# Comparing minibinder substitutions against a conjugal transfer protein

The target is a conjugal transfer protein from Sulfolobaceae.

Target sequence: MEESEKYLLALLKASWEDEAKLTLNEIQFIMFLLEKELGVELNLDFTPSIFGPYSLNLKETLKRLVSQGIVEVIKSVSLSTFDIYVLRNNVEVEIEDNVMNFFRYWIRKDYYEIFKYLLVSYGSYFDTPMTRR

Starting binder: SFYLFGLFLLGNVARIFEEGTPEEQQALATAIKKFIAYLKDLVDKYGDPEIEELYNLAKQILKEWEERNN

The two are predicted to dock like this:
Amino acid sequence: MEESEKYLLALLKASWEDEAKLTLNEIQFIMFLLEKELGVELNLDFTPSIFGPYSLNLKETLKRLVSQGIVEVIKSVSLSTFDIYVLRNNVEVEIEDNVMNFFRYWIRKDYYEIFKYLLVSYGSYFDTPMTRR
Amino acid sequence: SFYLFGLFLLGNVARIFEEGTPEEQQALATAIKKFIAYLKDLVDKYGDPEIEELYNLAKQILKEWEERNN
């Protein structure tokens, strides 16, 4: 199991235990914060976008977990970025207590609170490749 | 979908400009100028009325905030 997959499963486990529902966007933001603030090197290659930090590698890992039947996606009626990802069954992952506490802290914030924090602390990740004119 | 995400983003933008701290609002002003430039490029290239609506709305939100904070 790759390290990024292990930490992603740990995030989803914390969400499952807290009965929180995480959208794709919130998962992207919280995993970004894990790398930046706890220094966990997962090689997710987060890049700026107009909508904040984004990792294609993380999205592909989620898709793989869905295809394997480990994670279920609950499709949004409006936007795919609001698709909700949940564990189908509990998983056993060995993760540092400080990481689990970090995940619990952030999953208890709503999108608006996380977005404001990222905007202030990581504003350079809200950029567009089309701003050059 | 891009239009709907744009509207969602601008809703959050308007809310931060109304309720946010000065630090949050200033960080947002920096980011939204980039978003406005991006939308203008799309309007110039494609002429899509929904994108033009987003562009005009984003400009108005920023302009109103700048006028309140002179």

All structures and binding effects here come from evaluating computer-modelled interfaces, and none is measured.

## L4E/A31Y

How does L4E/A31Y compare with the starting binder?

Prediction: It scores far above the start and becomes the incumbent. In binder helix 2, A31 only grazes target L119 and F126, whereas Y31 nestles among I50, F115, L119 and F126 and hydrogen-bonds to the I50 backbone. In helix 1, position 4 gives up target L79, while N12 gains target Y111 and E19 hydrogen-bonds to target Y112. Filling a hydrophobic hollow plausibly explains the gain, though neither substitution is tested alone.

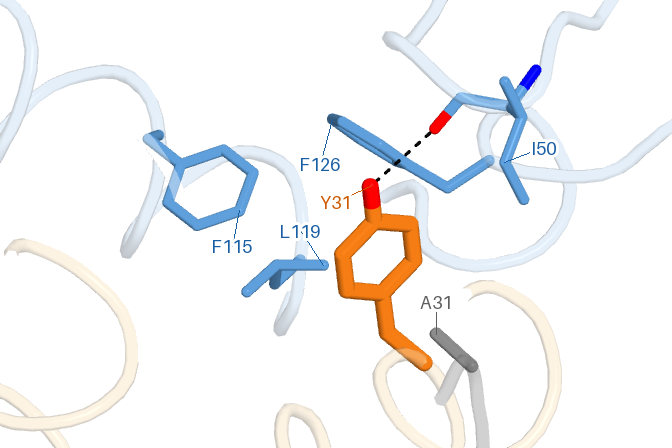
A31Y beside target I50, F115, L119 and F126, with the old side chain gray, the new one orange and target residues blue. In every panel, a dashed line is a polar contact in that particular model; the description keeps to bonds found in a majority of the models.

## R15I/F35V

What does R15I/F35V do to the complex?

Prediction: This candidate is expected to destabilize it greatly. Binder R15 in helix 1 rests against target Y112, but I15 finds no lasting partner, and binder E19 loses its hydrogen bond. In helix 2, the smaller V35 keeps target I50 but no longer reaches F51. Either loss could contribute.

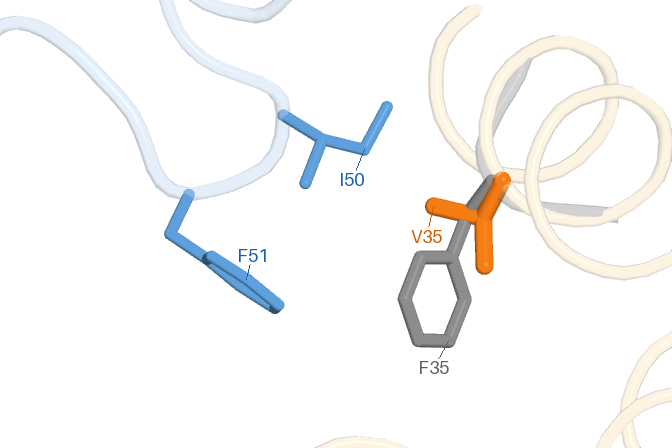
F35V beside target I50 and F51.

## E19D/E24D

How does E19D/E24D fare?

Prediction: It scores far below the incumbent. Binder E19 hydrogen-bonds to target Y112, and binder E24 lies against target V120 and forms a salt bridge with K116. Aspartate keeps the charge but is one carbon shorter, so it may fall short of these partners. The candidate has no reliable modelled placement in which to check this.

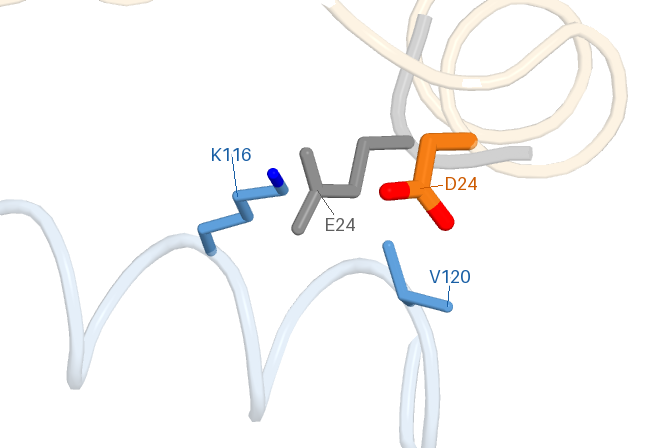
E24D with target K116 and V120.

## K34H/D41R

What follows from K34H/D41R in helix 2?

Prediction: Strong destabilization is expected. Binder K34 touches target T131 and pairs its charge with D127, while the shorter, mostly neutral histidine holds neither. Binder R41 meets target M130 more fully than D41 does, apparently too little to compensate. Several helix 1 contacts also disappear.

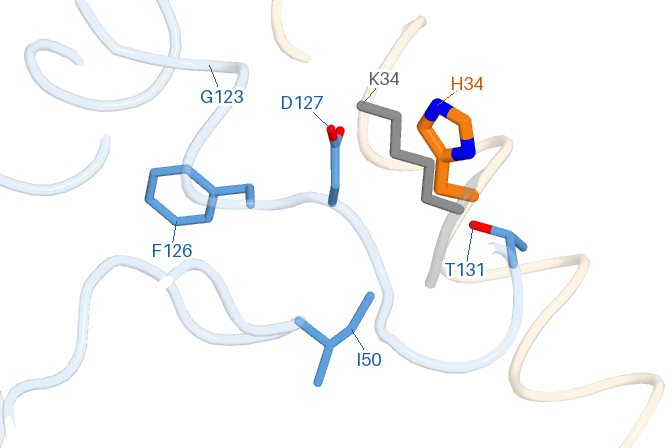
K34H near target I50, G123, F126, D127 and T131.

## L9Y/R15D

Where does L9Y/R15D rank?

Prediction: It scores below the incumbent. Binder L9 spans target F51 and F115, but the bulkier tyrosine retains only F51. Binder D15 lacks arginine's contact with target Y112, and binder F8 lets go of target F82 and Y111, suggesting that helix 1 sits less snugly.

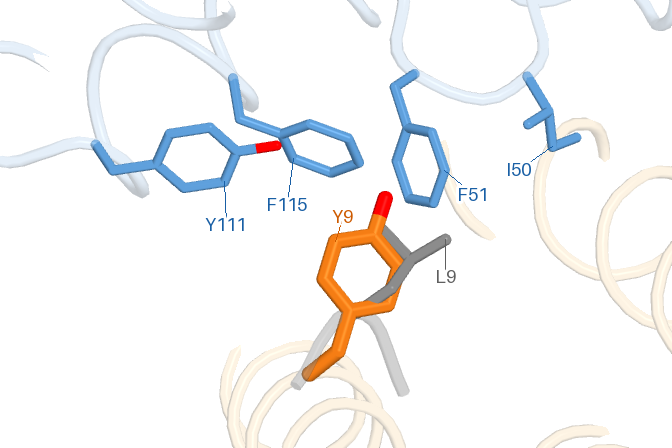
L9Y among target I50, F51, Y111 and F115.

## E24L/F35S

How does the complex respond to E24L/F35S?

Prediction: The pair is computed to destabilize it severely, and the binder's placement becomes uncertain. Leucine cannot reproduce the salt bridge from binder E24 to target K116, and small, polar serine offers little to target I50 and F51, the partners of binder F35. Both are plausible causes.

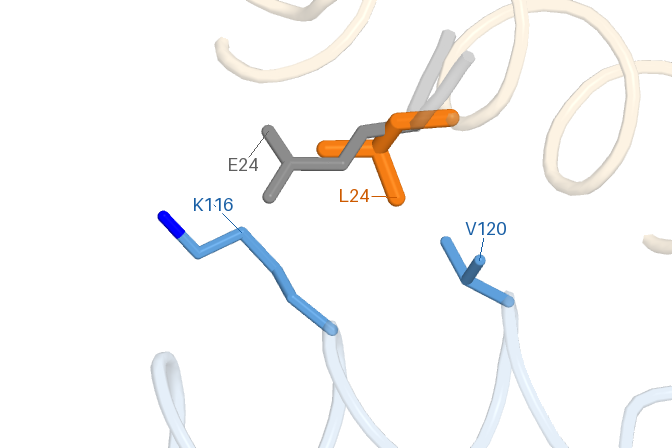
E24L alongside target K116 and V120.

## E24M/L28E

What is the effect of E24M/L28E?

Prediction: The candidate scores far below the incumbent, with no dependable binding arrangement. Methionine removes the charge that pairs with target K116, while glutamate puts a charge where binder L28 meets hydrophobic target L119. Every replacement of binder E24 accompanies a steep drop, which suggests it matters, although each comes with another substitution.

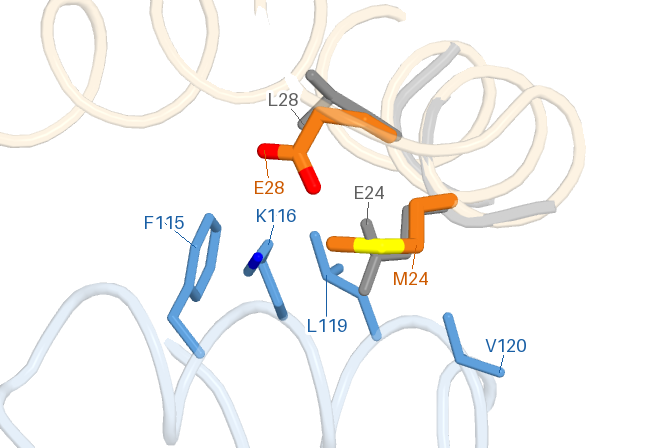
E24M/L28E laid onto the earlier design's pose, with target F115, K116, L119 and V120.

## E4D/R15A

How does E4D/R15A compare with the incumbent?

Prediction: It is expected to destabilize the complex substantially. Binder E4 merely brushes target S78, so D4 has little to lose. Alanine at binder position 15 hardly reaches target Y112, perhaps the costlier change. Binder F5, F8 and L9 also shed contacts.

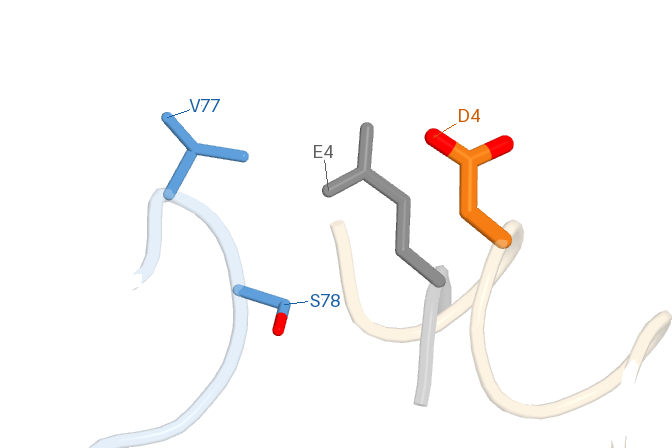
E4D near target V77 and S78.

## E4K/I16A

What happens with E4K/I16A in helix 1?

Prediction: This pair scores below the incumbent. Binder I16 lies against target Y112, F115 and K116, and alanine loses F115, probably leaving less hydrophobic surface buried. Binder K4 has no consistent partner in place of glutamate's faint touch on target S78.

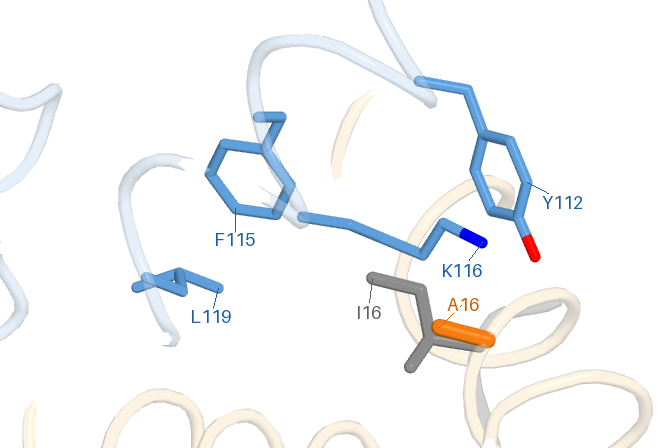
I16A with target Y112, F115, K116 and L119.

## F2L/F8P

Where does F2L/F8P leave the design?

Prediction: It scores far below the incumbent. The ring of binder F8 meets target F82 and Y111, whereas proline only skims Y112 and, lacking a backbone NH, may distort helix 1. Binder L2 also touches target F51 more lightly than F2 does.

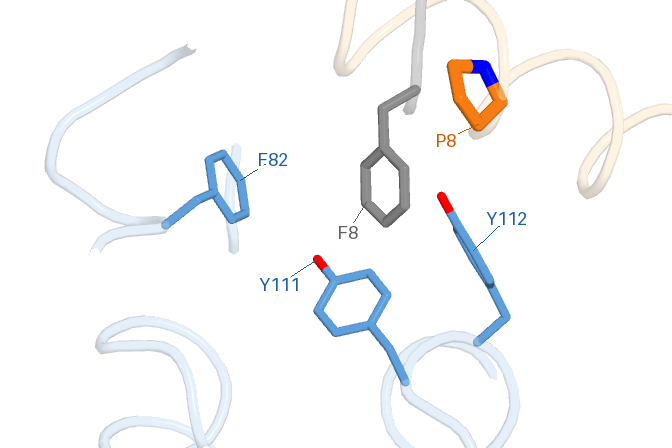
F8P beside target F82, Y111 and Y112.

## A27I/D44Y

What does A27I/D44Y in helix 2 bring?

Prediction: The model indicates a destabilized complex. Binder I27 meets target L119 and V120 as alanine does, and position 44 stays off the interface either way. These contacts do not explain the drop, though elsewhere binder E19 and E23 lose target Y112 and V120, respectively.

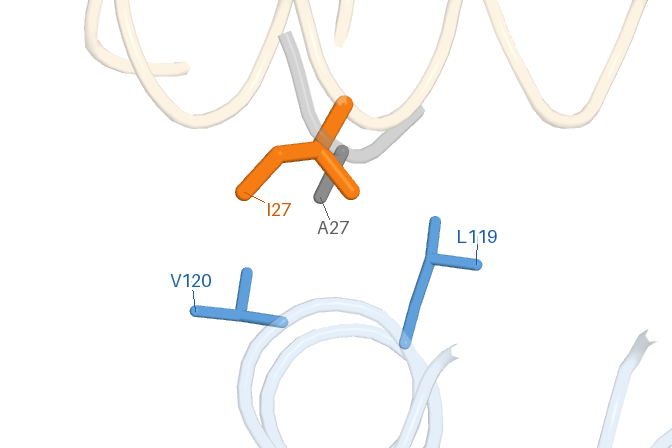
A27I against target L119 and V120.

## L28A/F35L

How does L28A/F35L fare?

Prediction: It scores above the incumbent and replaces it, carrying L4E/A31Y along. Both helix 2 positions touch the target less: A28 only grazes target L119, and L35 brushes target I50 and leaves F51. Meanwhile, binder N12 and V13 gain target F115, although binder E19 loses its hydrogen bond. Smaller side chains may let helix 1 settle closer, but neither substitution can be credited separately.

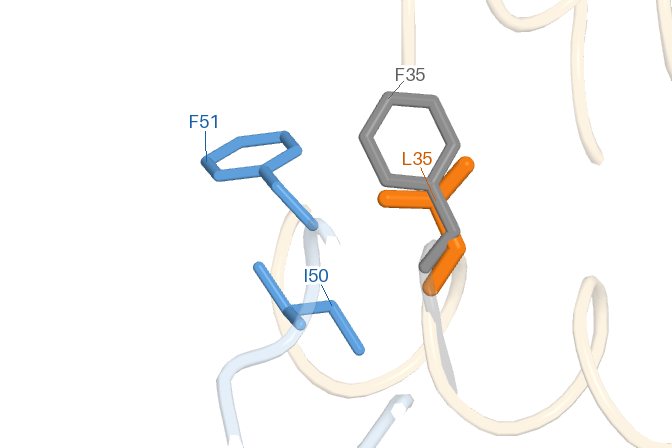
F35L beside target I50 and F51.

## A27Y/L35W

What is the effect of A27Y/L35W?

Prediction: The pair is expected to destabilize the complex. Binder W35 engages target I50 and F51 more than leucine does, but binder Y27 keeps target V120 while losing L119. Binder E23 loses target V120, as it does with A27I/D44Y, so added bulk may be displacing helix 2.

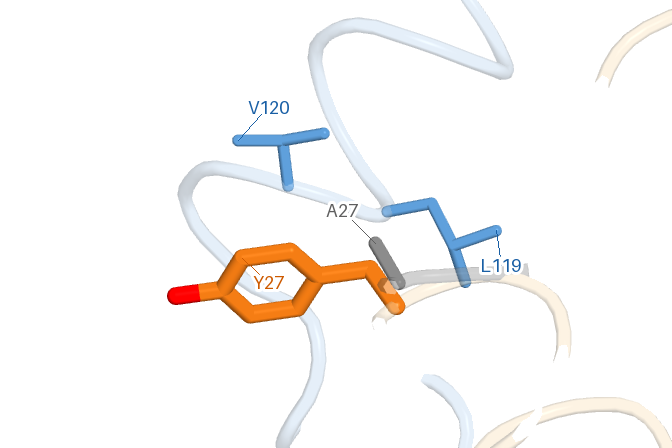
A27Y with target L119 and V120.

## F2L/R15G

Where does F2L/R15G rank?

Prediction: It scores about level with the incumbent, which stays. Binder L2 preserves the contact with target F51. Arginine's packing against target Y112 gives way to hydrogen bonds from the binder backbone at G15 and I16, and from E19. These may compensate, unlike in the candidates carrying I15, D15 or A15, though the background and accompanying substitutions differ.

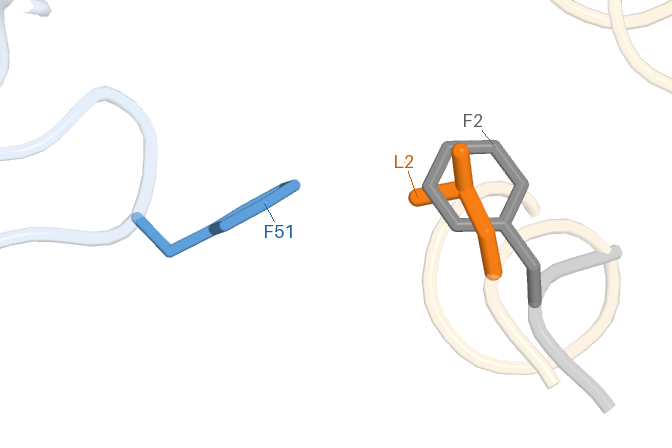
F2L next to target F51.

## E4N/L9I

How does the complex respond to E4N/L9I?

Prediction: Its computed stability is essentially unchanged, and the pair is not kept. Binder N4 rests on target S80 instead of skimming S78 and L79. Binder I9 retains target F51 and trades F115 for Y111, seemingly an even exchange for a similar hydrophobic side chain.

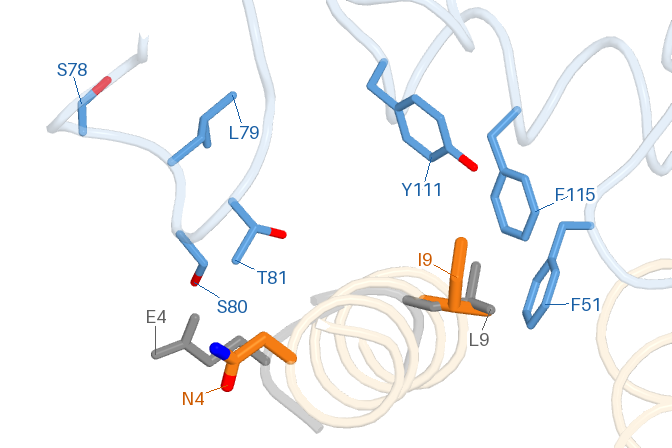
E4N/L9I amid target residues including F51, S80, Y111 and F115.

## E4T/F5E

What follows from E4T/F5E?

Prediction: The candidate scores about the same as the incumbent and does not replace it. Binder T4 reaches target F82, where E4 only brushes target S78 and L79. Binder E5 keeps phenylalanine's contacts with target F51 and F82 but loses L79. The ring may be dispensable, or threonine may offset its loss.

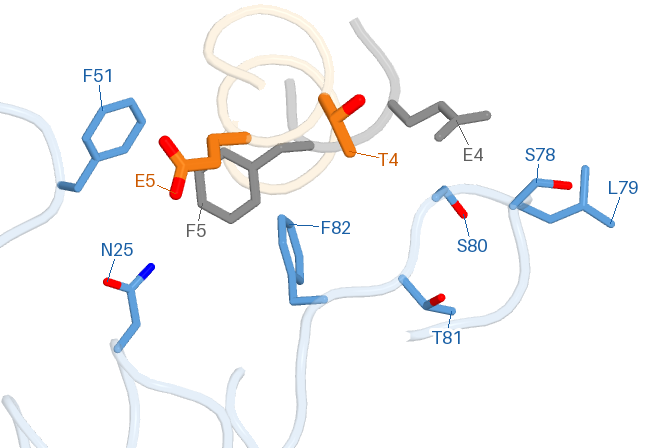
E4T/F5E amid target residues including F51, S78, L79 and F82.

## What the predictions favor

The best design overall is L4E/L28A/A31Y/F35L, which scores far above the start and has a confidently modelled interface.

Final binder: SFYEFGLFLLGNVARIFEEGTPEEQQAAATYIKKLIAYLKDLVDKYGDPEIEELYNLAKQILKEWEERNN

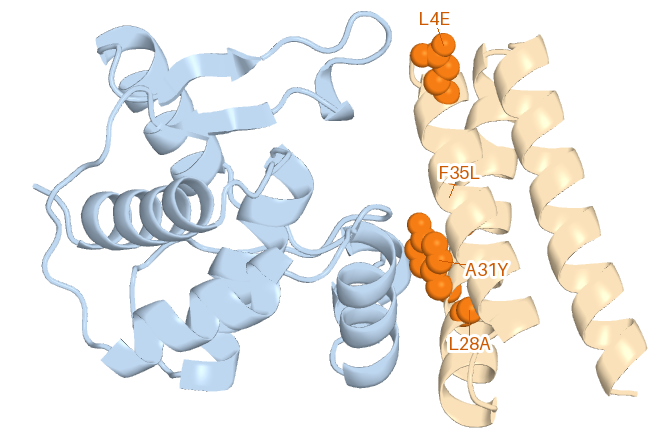
The final complex, with the target pale blue, the binder pale orange and side chains that differ from the start as orange spheres.

The predictions favor a hydrophobic center flanked by salt bridges. In binder helix 2, Y31 supplies a ring for target I50, F115, L119 and F126, plus a hydroxyl for the I50 backbone. On either side, binder E24 and K34 provide the charge and reach to pair with target K116 and D127. Modest side chains appear to suit the neighboring binder positions: alanine at 27 and 28, and leucine at 35.

In binder helix 1, the models favor aromatic F8 against target F82 and Y111, aliphatic side chains at 9 and 16, and some hold on target Y112 from around position 15. Binder positions 2, 4 and 5 seem more permissive.

Judging from paired substitutions, the binder changes to avoid are broken salt bridges, proline at 8, alanine at 16, bulk at 9 or 27, a charge at 28, and valine, serine or tryptophan at 35.